# Mutating a nanobody against a YdaS/YdaT antitoxin

The target is a YdaS/YdaT antitoxin from Comamonadaceae.

Target sequence: MTTATTEDDKASMKDVAIKAIKLLGGPVEAQRKVQAPTYQSVQSWASNGVPPRYCIRVSELTGIRLDELRPNDWDRYWIAPSAAQPKEASNV

Starting nanobody, numbered sequentially along the chain: QVQLVESGGGLVQAGGSLRLSCAASGYSVSKLFIGWFRQAPGKEREGVAAMTGIAGQALYADSVKGRFTISRDKGKNTVYLQMDSLKPEDTATYYCAAIEITSGSGRYQHWGQGTQVTVSS

Co-folded model of the target and the binder:
Amino acid sequence: MTTATTEDDKASMKDVAIKAIKLLGGPVEAQRKVQAPTYQSVQSWASNGVPPRYCIRVSELTGIRLDELRPNDWDRYWIAPSAAQPKEASNV
Amino acid sequence: QVQLVESGGGLVQAGGSLRLSCAASGYSVSKLFIGWFRQAPGKEREGVAAMTGIAGQALYADSVKGRFTISRDKGKNTVYLQMDSLKPEDTATYYCAAIEITSGSGRYQHWGQGTQVTVSS
């Protein structure tokens, strides 16, 4: 049985986010280290998981794997991103 | 100031193998999240493989799983893409790209010039 429910994944993400915030030194220190807009936004990770845009830096600073931080969708944000081509002559 | 230089591209027959290198300078590869991307003429650039910094987790697009392997050599400050069982549809310009882990950005900031891979049938 390898199929996780949404509730199991949410619980795992919350627990991992709490662990990550603690390893980073609490919400204020975590805000500084990942350059989040407020420490309150970091506090919300305990309810919502670490947002995708912060996962790489959190993983580097804490050692937590990306698939632990976001079990359901970690590969959708980092391996097949929609990226702008490097075009020197690009217009608006 | 991070510079990335790809090498190892070339012409190969279907079923063959190539190993691409992405040599980084100006920053340690252990502080970079490195991804490989490819772009065929007339197509959008697409992600192929990526590797996390400290955790060392490898990530692959479904189209290359089991055929491509990403790895790194910290001593040479280089990331590799071993490409096996190549198919004509793998023909593209391959780019390495990097995210500086300390930047707070989740988007690739640095790109190499590209190396051409051509797989003939």
């Amino acid at each position: 049985m390898t199929t996780a429910t949404t509730e199991d994944d949410k619980a795992s993400m919350k627990d991992v986010a709490i662990k990550a915030i603690k390893l980073l030194g609490g919400p204020v220190e975590a805000q500084r280290k990942v350059q989040a807009p407020t420490y309150q936004s970091v506090q919300s990770w305990a309810s919502n998981g670490v947002p995708p845009r912060y996962c790489i830096r959190v993983s580097e600073l804490t050692g937590i794997r990306l698939d632990e931080l976001r079990p359901n969708d970690w590969d959708r944000y980092w391996i097949a991103p929609s990226a702008a081509q490097p075009k020197e002559a690009s217009n608006v | 100031q991070v510079q990335l230089v790809e090498s190892g591209g070339g012409l190969v027959q279907a079923g063959g193998s190539l190993r691409l290198s992405c040599a980084a300078s100006g920053y340690s590869v252990s502080k970079l999240f490195i991804g490989w991307f490819r772009q065929a003429p007339g197509k959008e650039r697409e992600g192929v493989a990526a590797m996390t910094g400290i955790a060392g987790q490898a990530l692959y697009a479904d189209s290359v799983k089991g055929r491509f392997t990403i790895s790194r050599d910290k001593g040479k400050n280089t990331v590799y893409l071993q490409m096996d069982s190549l198919k004509p549809e793998d023909t593209a310009t391959y780019y390495c790209a990097a995210i500086e882990i300390t930047s707070g950005s989740g988007r690739y900031q640095h790109w190499g010039q590209g190396t051409q891979v051509t797989v003939s049938s």

Every structure and binding effect here is computed, and none is measured.

Design 1. We begin with I101E in the nanobody's CDR3, and predicted affinity stays about level with the starting sequence. An acid replaces a hydrophobic side chain, but neither version settles into a reliable position on the target, so we have no contacts to compare. The start remains our parent sequence.

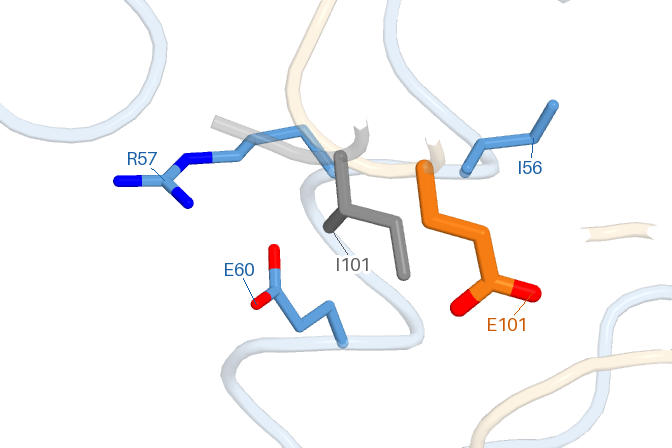
I101E beside target I56, R57 and E60, with the old side chain gray, the new one orange and target residues blue. Only one of the repeated predictions is pictured each time, with dashes for its possible hydrogen bonds; only those that persist from model to model count as bonds in the text.

Design 2. Next is G104F, also in CDR3: predicted binding stays put. With either flexible glycine or a bulky aromatic ring here, the nanobody's placement is uncertain. We keep glycine.

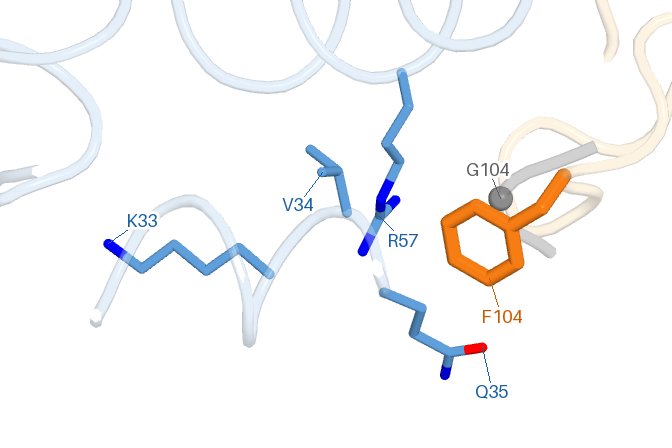
G104F with target K33, V34, Q35 and R57.

Design 3. We evaluate I99D in CDR3, and the prediction is unfavorable. Putting a charge at a hydrophobic position may be costly, though neither model is dependable enough to show why. Isoleucine stays.

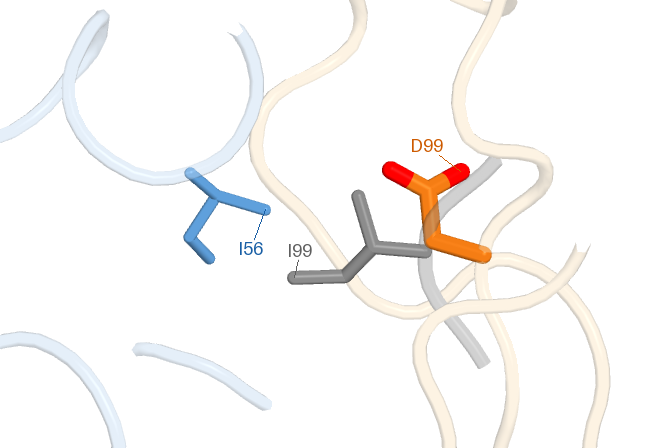
I99D with target I56.

Design 4. The G53E variant's predicted affinity rises above that of the parent sequence. The nanobody now takes up a defined position, yet its new CDR2 glutamate makes no lasting contact with the target. Contacts don't explain the gain; perhaps replacing glycine steadies the loop. We carry G53E forward.

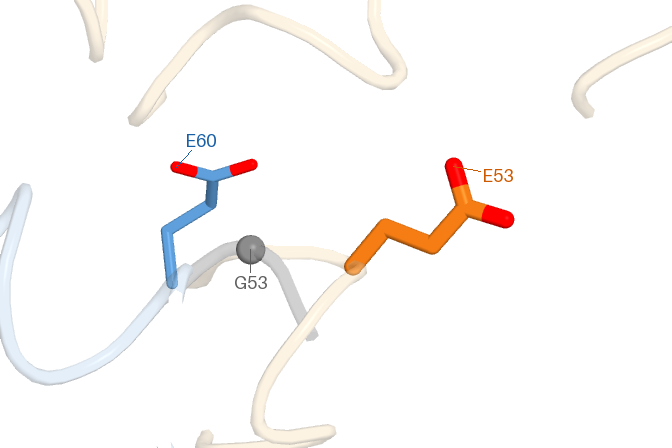
G53E with target E60.

Design 5. Now take I54R in CDR2 with G106T in CDR3: predicted binding goes up. Where I54 simply rests against target E60, R54 contacts E60 and G63, hydrogen-bonds to E60 through its own backbone, and bonds to the backbone of target L61. G106 only grazes target R53 and W78, whereas T106 sits against P52 and R53. Nanobody T102 also meets target R57. Either mutation could be responsible, and both join the parent sequence.

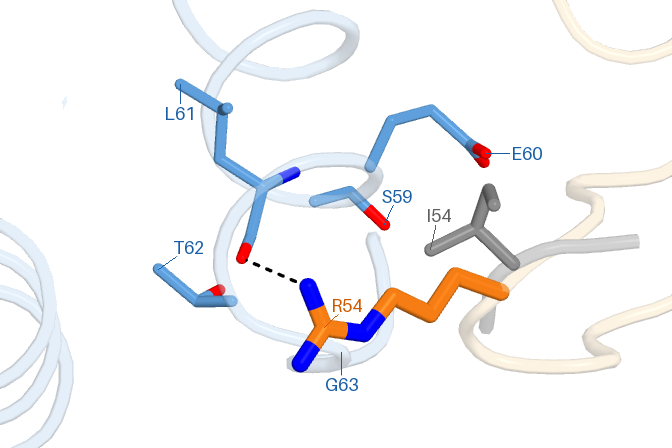
I54R with target S59, E60, L61, T62 and G63.

Design 6. We assess T52Y and Q57I together in CDR2, and the prediction is strongly unfavorable. In the parent sequence, T52 lies against target L66 and Q57 against target R65; the variant has no reliable placement. Tyrosine may be too large, or isoleucine may suit a polar neighborhood poorly, but we cannot separate the two. Neither is kept.

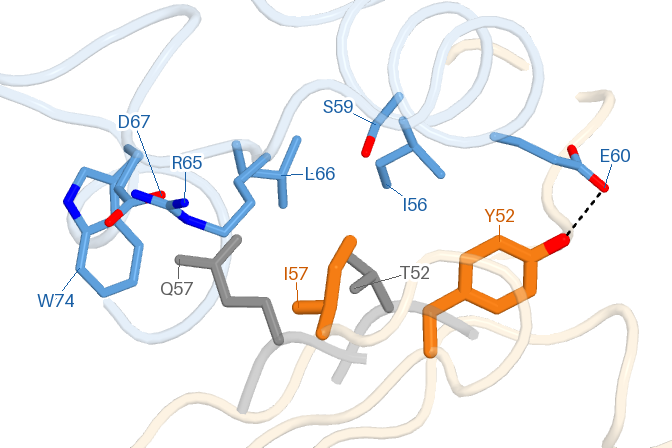
T52Y and Q57I with target residues including E60, R65, L66 and D67.

Design 7. With F33N in CDR1, predicted affinity sinks far below that of the parent sequence. F33 nestles against target I56, L66 and W78, and with asparagine the model no longer finds a convincing complex. A small polar amide probably cannot cover this hydrophobic patch. We keep phenylalanine.

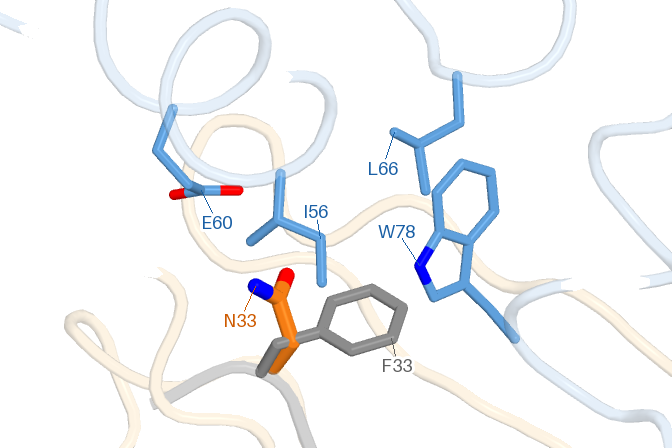
F33N laid onto the parent sequence's pose, with target I56, E60, L66 and W78.

Design 8. At the same position, consider F33Y: predicted binding goes down. The ring still touches target I56, L66 and W78, but nanobody E44 loses target P81, and nanobody T106 loses target R53. The added hydroxyl may sit poorly in a nonpolar site, which would fit the asparagine result too. F33 stays.

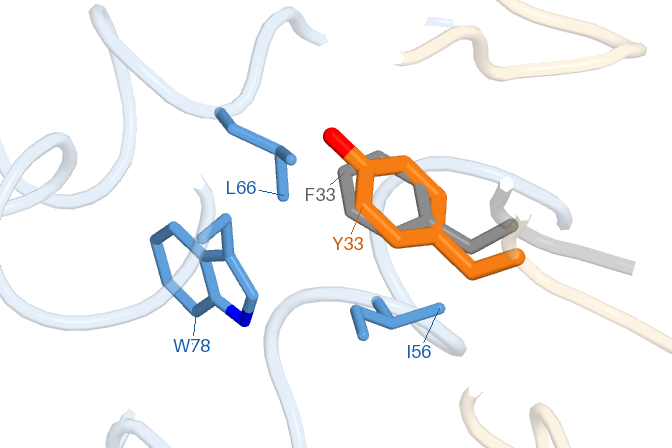
F33Y with target I56, L66 and W78.

Design 9. We evaluate A50L in CDR2, and the computed effect is neutral. Alanine only brushes target W78 and I79, while leucine packs against both. The extra hydrophobic contact brings no evident benefit, so the parent sequence stands.

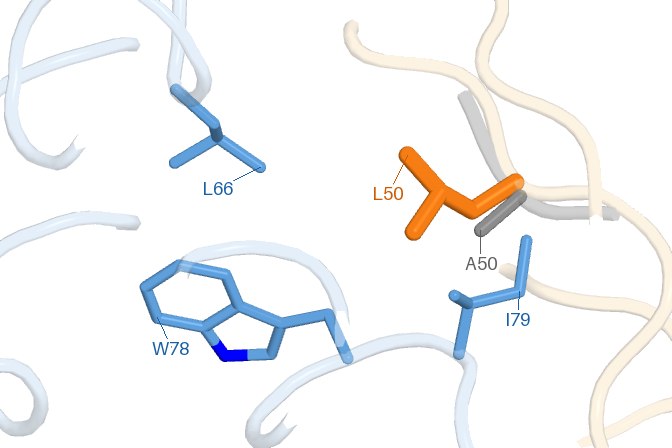
A50L with target L66, W78 and I79.

Design 10. The A55V variant's affinity is expected to fall below that of the parent sequence. In CDR2, alanine has no persistent partner at this stage; valine reaches target G63, and the nanobody shifts. Its A50 and L59 gain contact with target W78, but its E44 leaves target P81, its I99 leaves target I56, and its G47 loses a backbone hydrogen bond with target I79. The branched side chain seems to push the interface out of register, and we drop it.

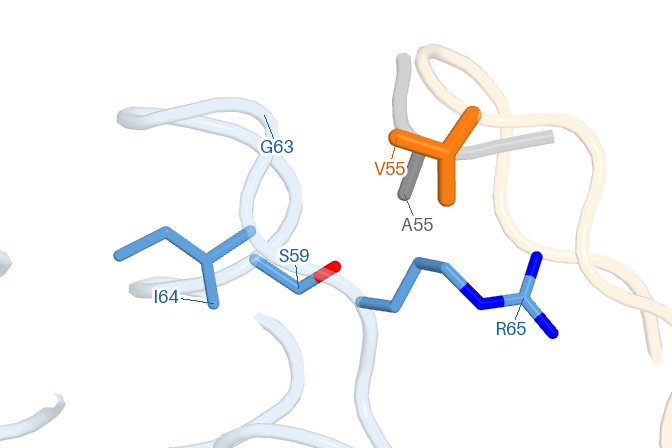
A55V with target S59, G63, I64 and R65.

Design 11. Back in CDR3, we have G104N: predicted binding goes up sharply. Glycine scarcely reaches target R53. Asparagine hydrogen-bonds to target R57 and the backbone of V34, and leans on target Y54. Nearby, the backbone of nanobody T102 now bonds to target R57, and that of S105 to the backbone of target R53. Nanobody E44 and T106 lose their packing with target P81 and R53, respectively. A compact amide can both donate and accept hydrogen bonds, which plausibly anchors the loop. Phenylalanine offers no such group, though we saw it in an earlier background. G104N joins the parent sequence.

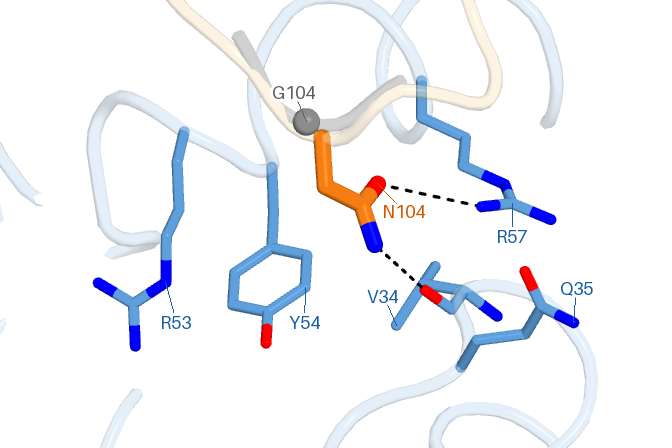
G104N with target V34, Q35, R53, Y54 and R57.

Design 12. We assess I101V in CDR3, and the prediction is neutral. Both side chains lie against target I56, R57 and E60, while target W74 trades contact with nanobody L59 for T106. The smaller branched residue appears sufficient but offers no advantage, so I101 stays.

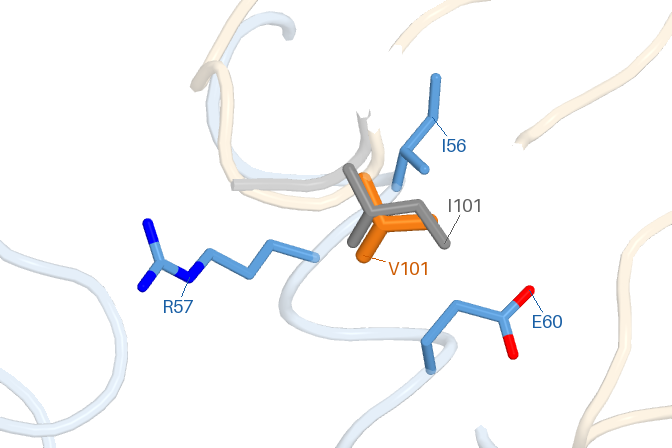
I101V with target I56, R57 and E60.

Design 13. With Y108H in CDR3, modelled affinity drops far below that of the parent sequence. Tyrosine hydrogen-bonds to the backbone of target W78; with histidine, the whole arrangement becomes uncertain. The shorter side chain probably cannot span that distance. We retain Y108.

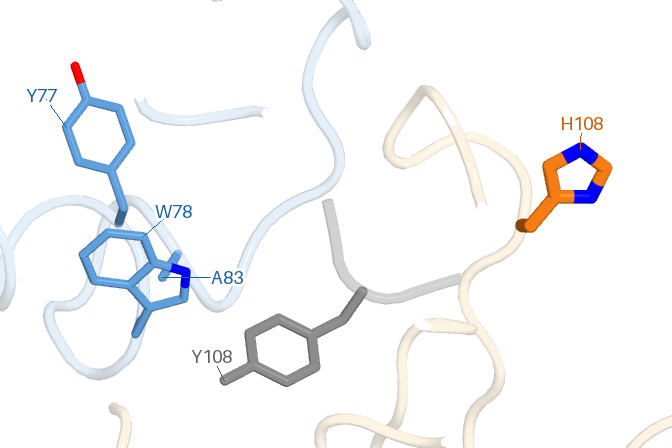
Y108H laid onto the parent sequence's pose, with target Y77, W78 and A83.

Design 14. Now pair R54H in CDR2 with I101V in CDR3: predicted binding holds steady. Histidine keeps the backbone hydrogen bond to target E60 and the packing on E60 and G63. It gives up arginine's contacts with target L61 and T62, but bonds to the backbones of E60 and G63, which may compensate. V101 keeps isoleucine's partners. Neither mutation is carried forward.

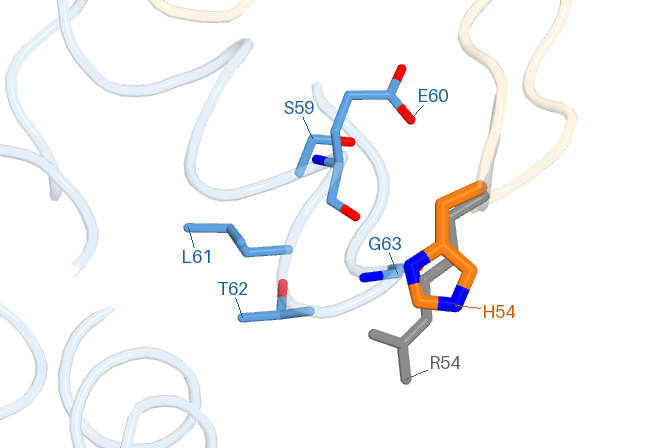
R54H with target S59, E60, L61, T62 and G63.

Design 15. We evaluate I99P in CDR3, and the computed effect is strongly unfavorable. Isoleucine rests on target I56, whereas proline holds no stable contact, and nanobody T102 loses its packing against target R57. Proline likely removes a hydrophobic support and may also distort the loop. The parent sequence stands.

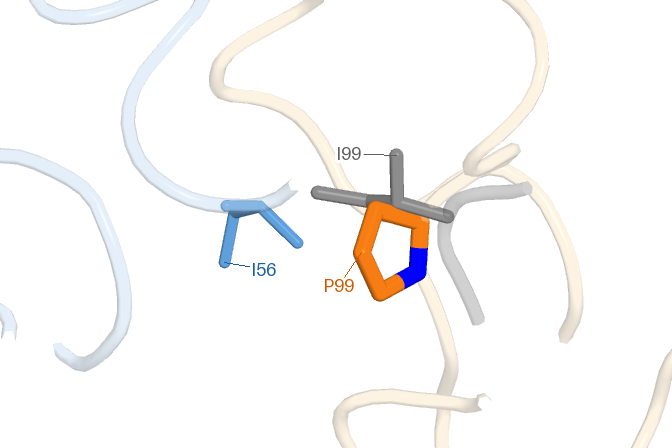
I99P with target I56.

Design 16. The I99Y variant's predicted affinity sinks far below that of the parent sequence. Tyrosine still touches target I56, and nanobody L59 and T106 gain contacts with target I79 and R53, respectively. However, nanobody I101 loses target R57, and S105 loses its backbone bond with target R53. The large ring may displace the rest of CDR3. Together with aspartate and proline, it suggests a site suited to a medium aliphatic side chain, and I99 stays.

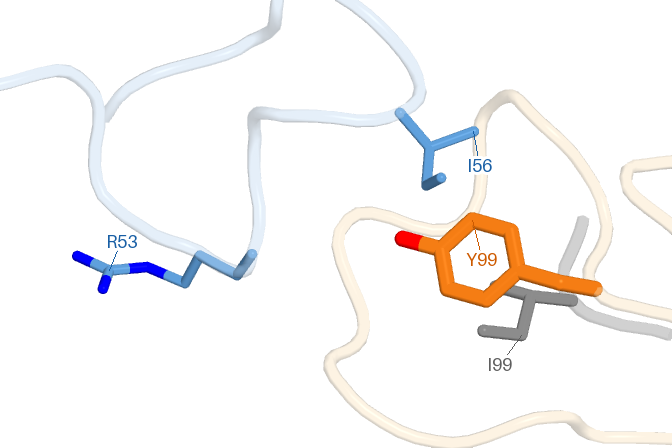
I99Y with target R53 and I56.

The best sequence overall is design 11, which carries G53E, I54R, G104N and G106T. It forms a confidently modelled interface and is predicted to bind far better than the start.

Final nanobody: QVQLVESGGGLVQAGGSLRLSCAASGYSVSKLFIGWFRQAPGKEREGVAAMTERAGQALYADSVKGRFTISRDKGKNTVYLQMDSLKPEDTATYYCAAIEITSNSTRYQHWGQGTQVTVSS

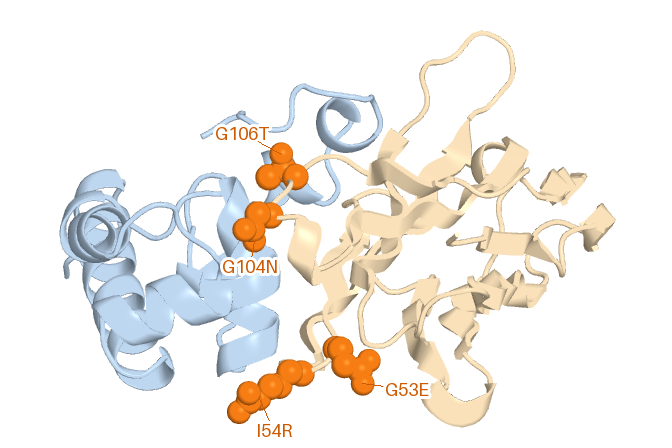
The whole final complex, with the target pale blue, the nanobody pale orange and side chains that differ from the start as orange spheres.

So what does this target want from a binder? The predictions favor a closely fitted hydrophobic center: phenylalanine at nanobody position 33 against target I56, L66 and W78, isoleucine at 99 against target I56, and isoleucine or valine at 101.

Around that center, they favor hydrogen bonds, often to the target's backbone. Asparagine at 104, which engages target V34 and R57, gives the clearest single gain, and tyrosine at 108 reaches target W78. Arginine or histidine at 54 suits the stretch from target E60 to G63. Glutamate at 53 is preferred over glycine, although its only final contact is through its backbone to target E60. Threonine at 106 ends up against target P52 and Y77, but its contribution is never separated from that of I54R.

The predictions argue against added polarity at nanobody position 33, an acid, proline or large ring at 99, histidine at 108, valine at 55, and the combination of T52Y and Q57I. Extra contact alone, as with leucine at 50, earns no predicted gain. The favored side chains add polar bonds while leaving the hydrophobic center intact.